The target is 5-oxoprolinase subunit PxpB.

Target sequence: MDSRSDEPELHFSAMGEAALLCQTATAGLDLSEQERFWALADDIEREPGVREVVPGMNNLLVMFDPLNADPRALAALLTDRWASGKARAVAGKIVEVPVSYGGVDGEDLNWIAERAGLSVEEFVSLHAAGDYTVYALGSQPGFAYLGGLDMRLATPRRETPRPRVEAGSVIIGGAQAGVLSRTTPSGWHIIGRTELEFFNPEEAEPTLLLPGDKLWFVVKEIKA

Starting binder sequence: NISFDLEEAAELYKEFKKKGKNTKFVRSMLANLLQEAEDYYEEGELSEEDYQSLLEIAKKNFGF

Predicted complex (target, then binder):
Amino acid sequence: MDSRSDEPELHFSAMGEAALLCQTATAGLDLSEQERFWALADDIEREPGVREVVPGMNNLLVMFDPLNADPRALAALLTDRWASGKARAVAGKIVEVPVSYGGVDGEDLNWIAERAGLSVEEFVSLHAAGDYTVYALGSQPGFAYLGGLDMRLATPRRETPRPRVEAGSVIIGGAQAGVLSRTTPSGWHIIGRTELEFFNPEEAEPTLLLPGDKLWFVVKEIKA
Amino acid sequence: NISFDLEEAAELYKEFKKKGKNTKFVRSMLANLLQEAEDYYEEGELSEEDYQSLLEIAKKNFGF
């Protein structure tokens, strides 16, 4: 019985002579698909000729020895293993993030709550109640792609980014929640701030969050 | 800018590997940056020359 014909297809791109990028066409966050990529990484990492397997968001980068592995055969193997539908959750840690919402720390909170038809208190309650999971780290060190934002809170990004948003800003961009790891330009909306450091290059573990971790926002205060 | 972000990832990788620090976050950054570059290239947003330049940065610094 053919039970799973609706699955997203894998696409492969050569990254030079010794790496293969494996991805789906999925845009954005899909935890079930992410768990399949994590399982695929585990399956393939011990294959002959495979040097390193690096999961990203909805992708897998496979580095191999071109003298001992054929990239076409490797792609066929990955396709076969993907078809199994095997998935694996990562048992990550829980990180509690105290947040000062509103005021100078969250300059967008009032208008975003109004836009959503919510009181500030209702908005903060929904934001803090989210079951956030780290899917991947982004292009900025320590910045995590989080799934779990209540869709009522989703807010399109600014057309013109602010030139400076402070590290520790608790932010919303589209359907995603986040905490900015470094002071940088950003079009995401600022609803609060935390004193936790998300990236510290002097630490042995330089990022606070890793893929598979859970994040709980804890209401420290709500300012007017 | 993919090129700036990839060069930063490469510098972090070199520094952290040299000091024996955890590089897991950098490898995750690499995979996603390469996907972004590939997507832009296929959409016509990135020239062949610029795409190959990004690949050369990645290959040189991450060993593939």
């Amino acid at each position: 019985m053919d039970s799973r014909s609706d699955e997203p297809e894998l696409h492969f791109s050569a990254m030079g002579e010794a790496a293969l990028l494996c991805q789906t066409a999925t845009a954005g966050l899909d935890l079930s698909e992410q768990e399949r990529f994590w399982a695929l990484a585990d399956d393939i990492e011990r294959e002959p000729g495979v040097r390193e397997v690096v999961p990203g968001m909805n992708n897998l980068l496979v580095m191999f020895d071109p003298l001992n592995a054929d990239p076409r055969a490797l792609a066929a193997l990955l396709t076969d293993r993907w078809a199994s539908g095997k998935a694996r959750a990562v048992a990550g840690k829980i990180v509690e993030v105290p947040v000062s919402y509103g005021g100078v720390d969250g300059e967008d909170l009032n208008w975003i709550a109004e836009r959503a038809g919510l009181s500030v208190e209702e908005f903060v309650s929904l934001h803090a109640a989210g079951d956030y999971t780290v899917y991947a780290l982004g292009s900025q060190p320590g910045f995590a792609y989080l799934g779990g934002l209540d869709m009522r809170l989703a807010t399109p990004r600014r057309e013109t980014p602010r030139p400076r948003v402070e590290a520790g800003s608790v932010i919303i961009g589209g359907a995603q929640a986040g905490v900015l790891s470094r002071t940088t330009p950003s079009g995401w909306h600022i609803i609060g701030r935390t004193e936790l450091e998300f990236f510290n290059p002097e630490e042995a573990e330089p990022t606070l969050l890793l893929p598979g971790d859970k994040l709980w926002f804890v209401v420290k205060e709500i300012k007017a | 800018n993919i090129s700036f972000d990839l060069e930063e990832a490469a510098e972090l990788y070199k520094e952290f590997k040299k000091k024996g620090k955890n590089t897991k976050f950098v490898r995750s950054m690499l995979a996603n940056l390469l996907q972004e570059a590939e997507d832009y290239y296929e959409e016509g947003e990135l020239s062949e020359e610029d795409y190959q330049s990004l690949l050369e940065i990645a290959k040189k610094n991450f060993g593939f």

All structures and binding effects described here are computational predictions, which only experiments could confirm.

The first candidate carries D5S + A31H. In the starting design, which serves as the baseline, binder D5 grazes target S139 and Q140, and A31, in helix 2, lies lightly against target L21, V54, G56, N59 and L61. The candidate comes out far behind in the prediction. S5 has no lasting contact, while H31 presses into target V54, P55, G56 and L61 and hydrogen-bonds to N59. Its binder neighbours lose their hold: L30 on target L61, and N32 on target N59 and the M57 backbone. The ring probably needs more room than the site offers.

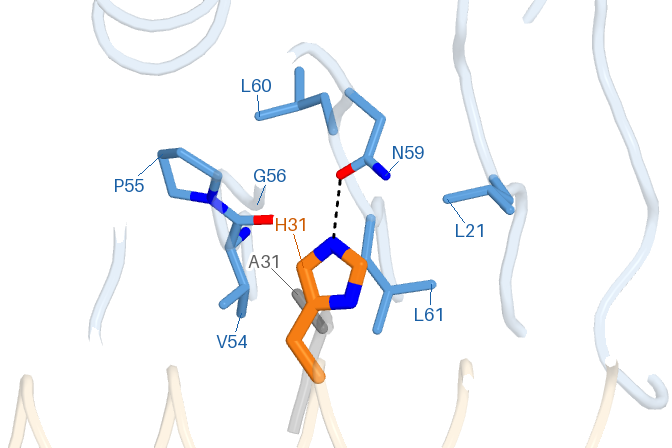
A31H is shown near target V54, G56, N59 and L61, with the old side chain in gray, the new one in orange and target residues in blue. Throughout, dashed lines are the polar contacts of just the one model drawn; the discussion ignores those that don't recur across predictions.

A31Q + E38D changes the same alanine along with binder E38, further down helix 2, which touches and hydrogen-bonds to target S13. The predicted loss is large. D38 lies against target L21 instead, and Q31 meets target V54, G56 and L61 and bonds to N59. Binder L30 and N32 lose the same contacts as before, which suggests crowding at position 31, although E38D may contribute.

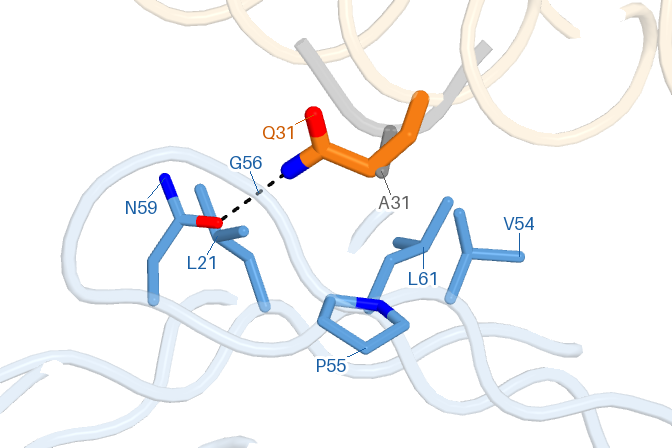
A31Q is shown among target L21, V54, G56, N59 and L61.

K24R replaces a helix 2 lysine that has no persistent contact with the target. The candidate ranks level with the baseline and is not kept. The arginine finds no partner either, so exchanging one positive side chain for another seems to matter little here.

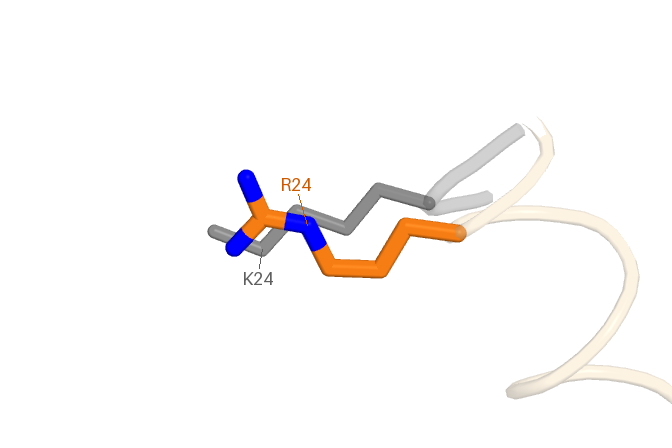
K24R is shown with no target residue near enough to draw.

In E8I + F25M, the affected binder residues are E8 in helix 1, which forms a salt bridge with target R182, and F25 in helix 2, which rests on target F199, P206 and T207. The prediction is essentially unchanged. I8 only brushes R182, while M25 reaches target L137, P141, F199 and T207. Flexible methionine appears able to cover this largely nonpolar patch, and the salt bridge may be dispensable.

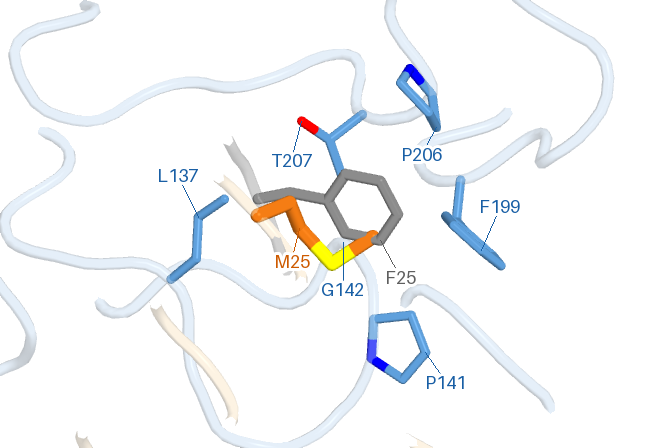
F25M is shown with target L137, P141, F199, P206 and T207.

F25Y + Q35S alters that phenylalanine again, together with binder Q35, a helix 2 residue that touches target Q23 and N59 and hydrogen-bonds to the latter. This candidate ranks better and becomes the baseline. Y25 lies against target L137, F199 and T207, and S35 hydrogen-bonds to target Q23, while binder D39 loses its bond to that residue. Tyrosine preserves an aromatic face and serine offers a compact polar group, but their contributions cannot be separated.

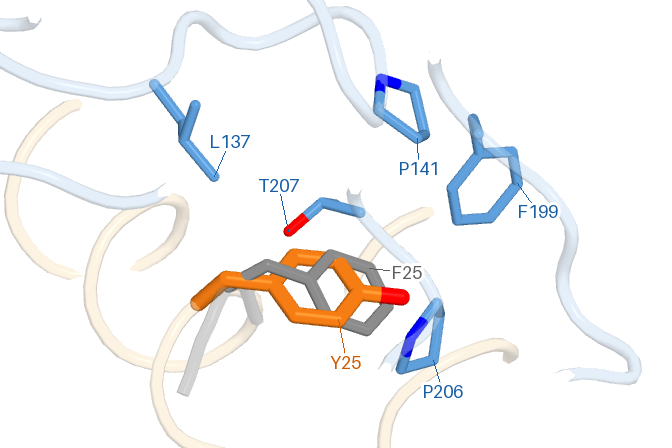
F25Y is shown beside target L137, P141, F199, P206 and T207.

E8D + L30F shortens the binder glutamate paired with target R182 and enlarges the helix 2 leucine that rests on target L61. A large predicted loss follows. Neither new residue keeps a stable contact. Aspartate is probably too short to reach the arginine, and the rigid phenyl ring may not fit where leucine did.

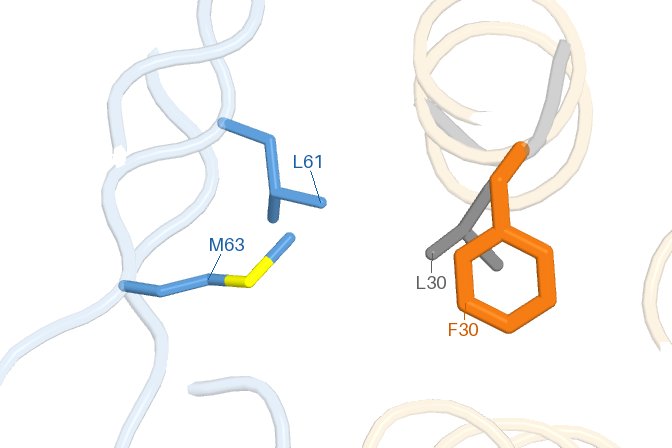
L30F is shown near target L61 and M63.

The next candidate is F16M + N22S + D39N + F64Y. Binder F16, in helix 1, touches target F199, P201 and P206, and loop residue N22 hydrogen-bonds to target E205. Binder D39 skims target Q23, and the terminal F64 lies on target M15, A19 and M63. The candidate comes out neither ahead nor behind and is set aside. M16 retains the prolines, S22 still bonds to E205, N39 bonds to Q23, and Y64 covers the same patch as phenylalanine. Each replacement keeps much of the original chemistry, which may explain the tolerance.

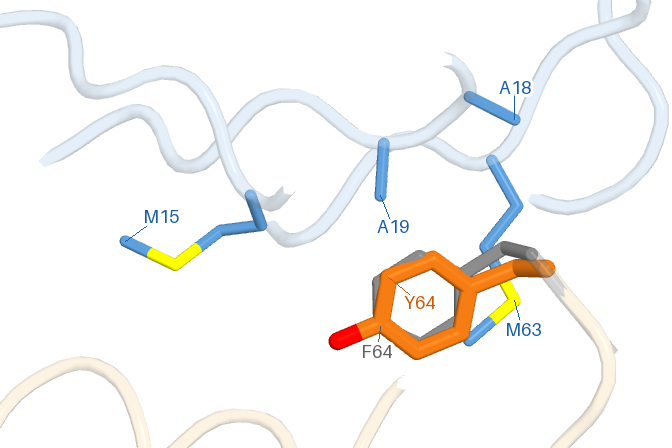
F64Y is shown with target M15, A18, A19 and M63.

E8D + E15D shortens two helix 1 glutamates: E8, the partner of target R182, and E15, which sits near the like charge of target E202. The ranking does not move appreciably, and the baseline stands. Both aspartates are out of steady contact, so an attraction and a repulsion disappear together. They could cancel, but the tolerance of E8D here points to L30F as the likelier cause of the earlier loss.

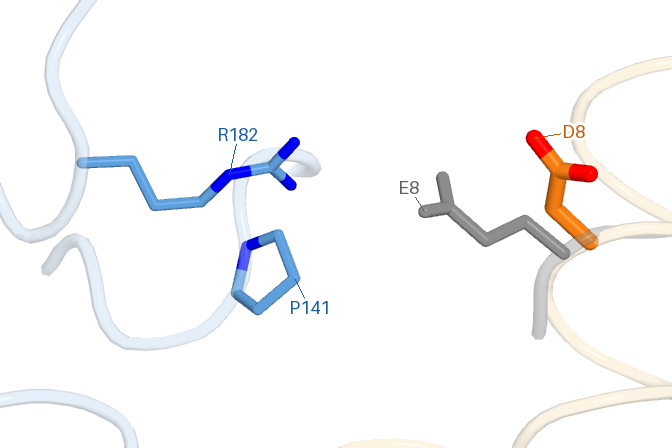
E8D is shown near target P141 and R182.

L12I + M29R + D39G + K59P spans all three helices. Binder L12 is in slight contact with target P141 and F199, M29 with target G138 and S139, and D39 with target Q23, while K59 lies against target G16. The candidate ranks much worse. I12 still grazes P141, R29 bonds to the S139 backbone, G39 has no contact, and P59 touches target M15. Binder R27 also loses its packing against target E52. Glycine and proline both tend to destabilize helices, a plausible explanation, though no single mutation can be blamed.

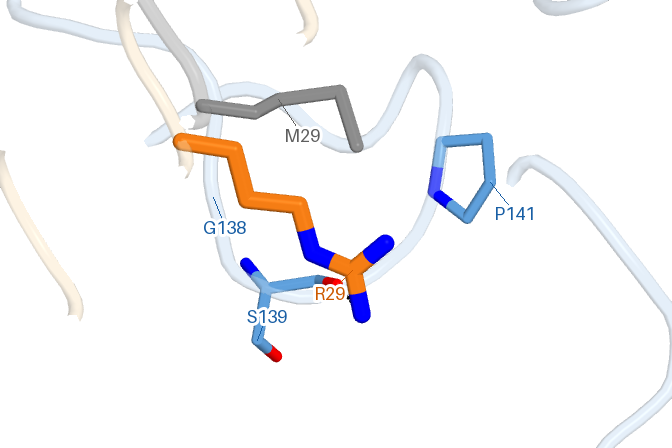
M29R is shown beside target G138, S139 and P141.

E8Q + N32Y + L34N + F64Y again changes the binder residues facing target R182 and the M15, A19 and M63 patch. It also replaces N32, which hydrogen-bonds to target N59 and the backbones of M57 and L137, and L34, which rests on target M15 and L61. In the prediction it falls far behind, and no reliable binding arrangement emerges, so new contacts cannot be assigned. Since F64Y and other changes at position 8 were tolerated, suspicion falls on the bulky tyrosine at 32 and the polar residue at 34.

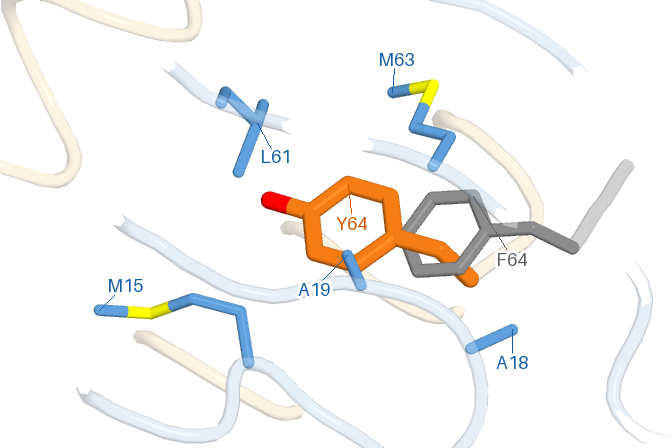
F64Y is shown among target M15, A18, A19, L61 and M63.

A31Y alone changes the binder alanine that sits lightly against target L21, V54, G56, N59 and L61. The result is a large predicted loss, and the binder cannot be placed with confidence. This isolates position 31 and, together with the histidine and glutamine candidates, suggests that helix 2 approaches the target too closely here to admit a large side chain.

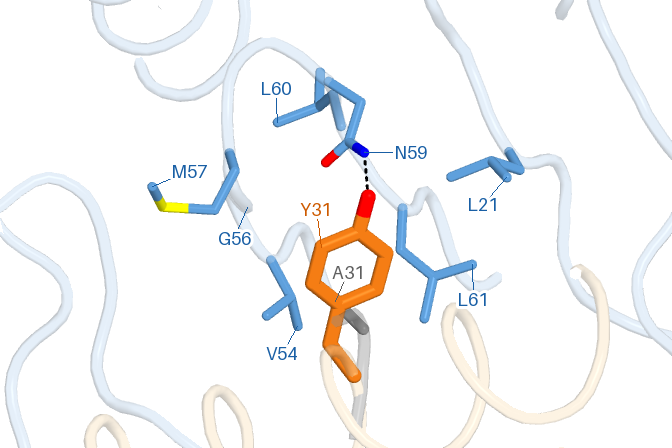
A31Y is shown with target L21, V54, G56, M57, N59 and L61.

N22S revisits, on its own, the binder loop residue that bonds to target E205. It ranks about the same as the baseline and is not adopted. Serine maintains that bond and makes a backbone-to-backbone hydrogen bond with target A204, so either small polar residue appears adequate.

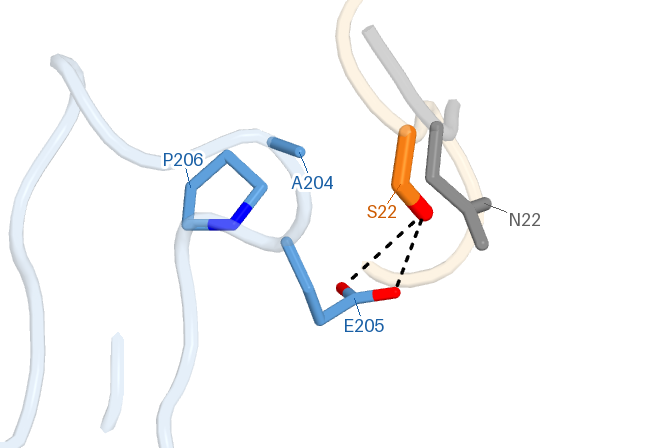
N22S is shown beside target A204, E205 and P206.

E38V replaces the binder glutamate that bonds to target S13 and lies against both S13 and M15. This candidate comes out ahead in the prediction and is the new baseline. Valine gives up the hydrogen bond but stays against S13. Elsewhere, binder D39 regains its bond to target Q23, binder E42 meets target H11, and binder K24 meets target L210. A compact, uncharged side chain may let the helix settle more closely on the target's strands.

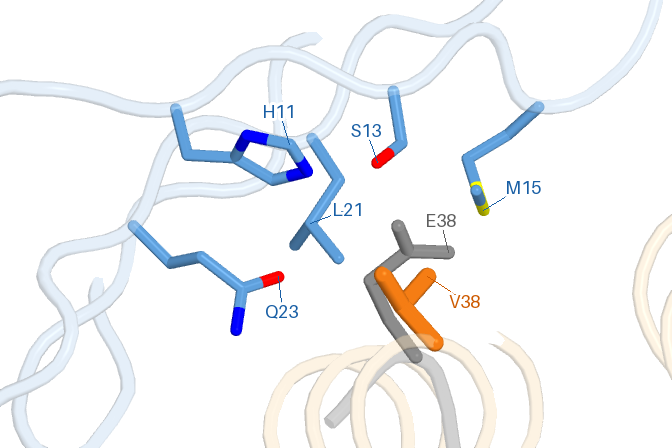
E38V is shown with target H11, S13, M15, L21 and Q23.

F16L + K21H + S28M + M29Q combines mutations around the binder's first loop. Binder F16 touches target F199, P201 and P206, while K21 lies along the same target loop and bonds to the backbones of P201 and E202. Binder S28 only skims target V54 and P55, as M29 does target S139. There is a predicted gain, and all four mutations enter the baseline. L16 keeps the prolines, H21 bonds to the backbones of target P201 and E203, M28 reaches target P211, and Q29 settles against S139. Binder L12 now meets target F199, and binder K19 forms a salt bridge with target E202. A closer fit to these target loops is plausible, but the credit belongs to the set.

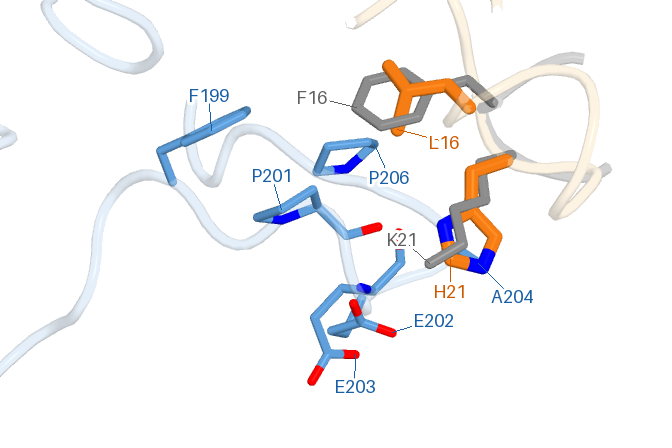
K21H and F16L are shown along target F199, P201, E202, E203, A204 and P206.

D39N + L55V alters the binder aspartate bonded to target Q23 and a helix 3 leucine touching target M15. The prediction shows no clear gain or loss, so neither is kept. Both contacts survive, suggesting that the bond to Q23 needs no charge and that a smaller nonpolar residue suffices at 55.

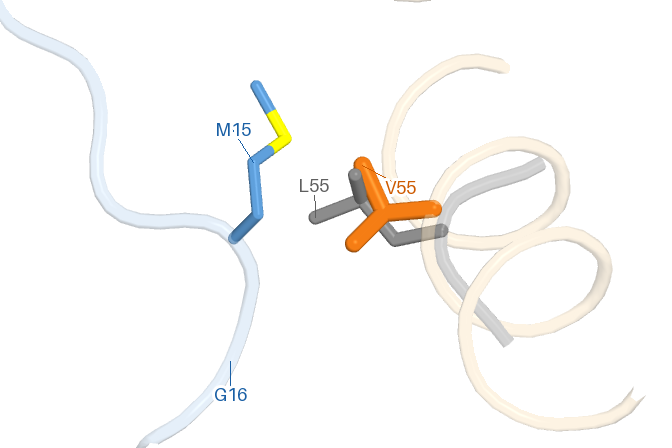
L55V is shown near target M15 and G16.

R27K + M28Q changes adjacent helix 2 residues. Binder R27 forms a salt bridge with target E52 and lies on V54 and M63, while M28 touches target P211. The candidate ties with the baseline, which is retained. K27 preserves the salt bridge and the V54 contact, and Q28 bonds to the backbone of target L137. The methionine's contact with P211 thus seems replaceable.

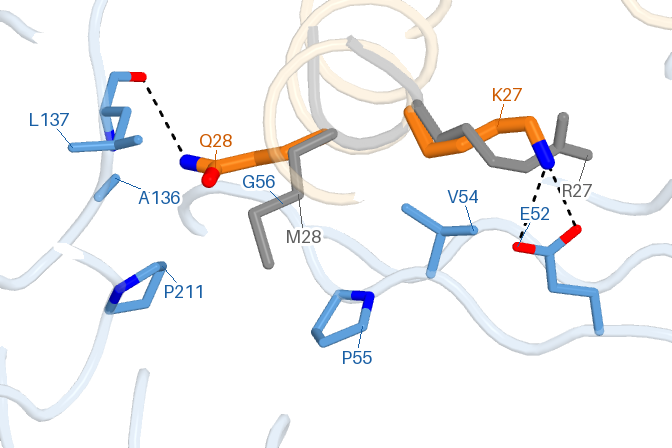
M28Q and R27K are shown with target E52, V54, P55, L137 and P211.

V26A + D39N trims a helix 2 valine that has no regular target contact and again changes the binder's partner for target Q23. The ranking stays about level, and the baseline with it. A26 remains out of contact and N39 keeps the hydrogen bond, consistent with an interface that is little disturbed.

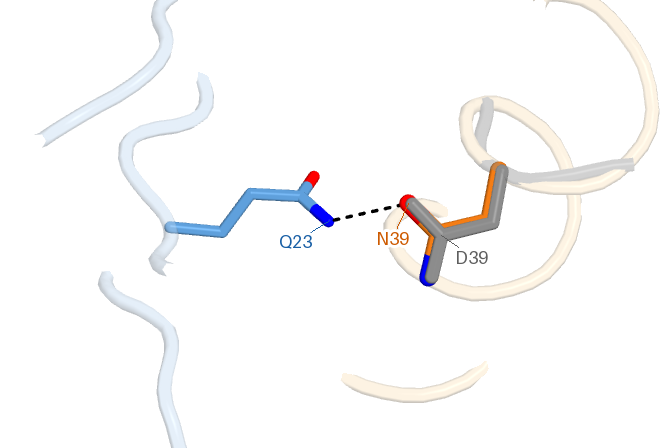
D39N is shown beside target Q23.

N22A + L30I + L34N + V38Y replaces binder N22, bonded to target A204 and E205, and three nonpolar helix 2 residues: L30 on target L61, L34 on target M15 and L61, and V38 on target S13. The candidate ranks far worse. A22 keeps the backbone bond to A204 but loses the bond to E205. Neither I30 nor N34 holds L61, and Y38 lies against target H11 and Q23 instead of S13. Binder L55 and K59 also lose contact with target M15 and G16. Disruption of the nonpolar centre is a likely cause, although the mutations are not separated.

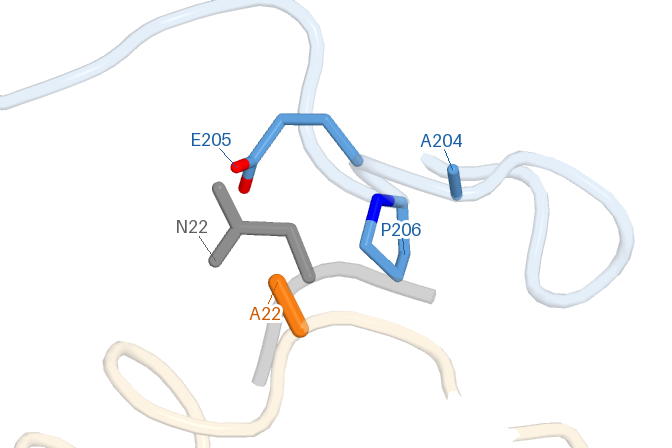
N22A is shown beside target A204, E205 and P206.

The best design overall carries F16L + K21H + F25Y + S28M + M29Q + Q35S + E38V. It comes out far ahead of the starting design in the prediction, and its interface is modelled with confidence.

Final binder sequence: NISFDLEEAAELYKELKKKGHNTKYVRMQLANLLSEAVDYYEEGELSEEDYQSLLEIAKKNFGF

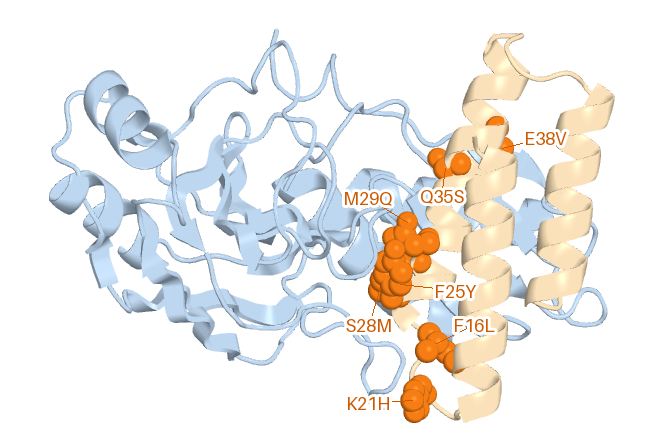
The final complex is shown with the target in pale blue, the binder in pale orange and the side chains that differ from the start as orange spheres.

The predictions favor a binder whose helix 2 lies close against the target's strands. At its centre they favor alanine at binder position 31, leucines at 30 and 34 against target L61 and M15, and asparagine at 32 bonding to target N59 and the M57 backbone. Further along, a compact, uncharged valine at 38 suits target S13, with serine at 35 and aspartate or asparagine at 39 bonding to target Q23. A positive residue at 27 pairs with target E52, and an aromatic residue at 64 covers target M15, A19 and M63.

Against the target's loops, the favored design places tyrosine at binder position 25, where it touches target L137, P141 and T207 and bonds to the backbones of G138 and S139. A nonpolar residue at 16 covers target P201 and P206, while histidine at 21 and a small polar residue at 22 supply hydrogen bonds along target P201 to E205. Binder positions 8, 24 and 26 appear tolerant of the changes tried. The clearest thing to avoid is bulk at 31. Replacing the leucine at 30, making 34 polar, putting large rings at 32 or 38, and introducing glycine or proline into the helices also accompany large predicted losses, though only in combination with other mutations.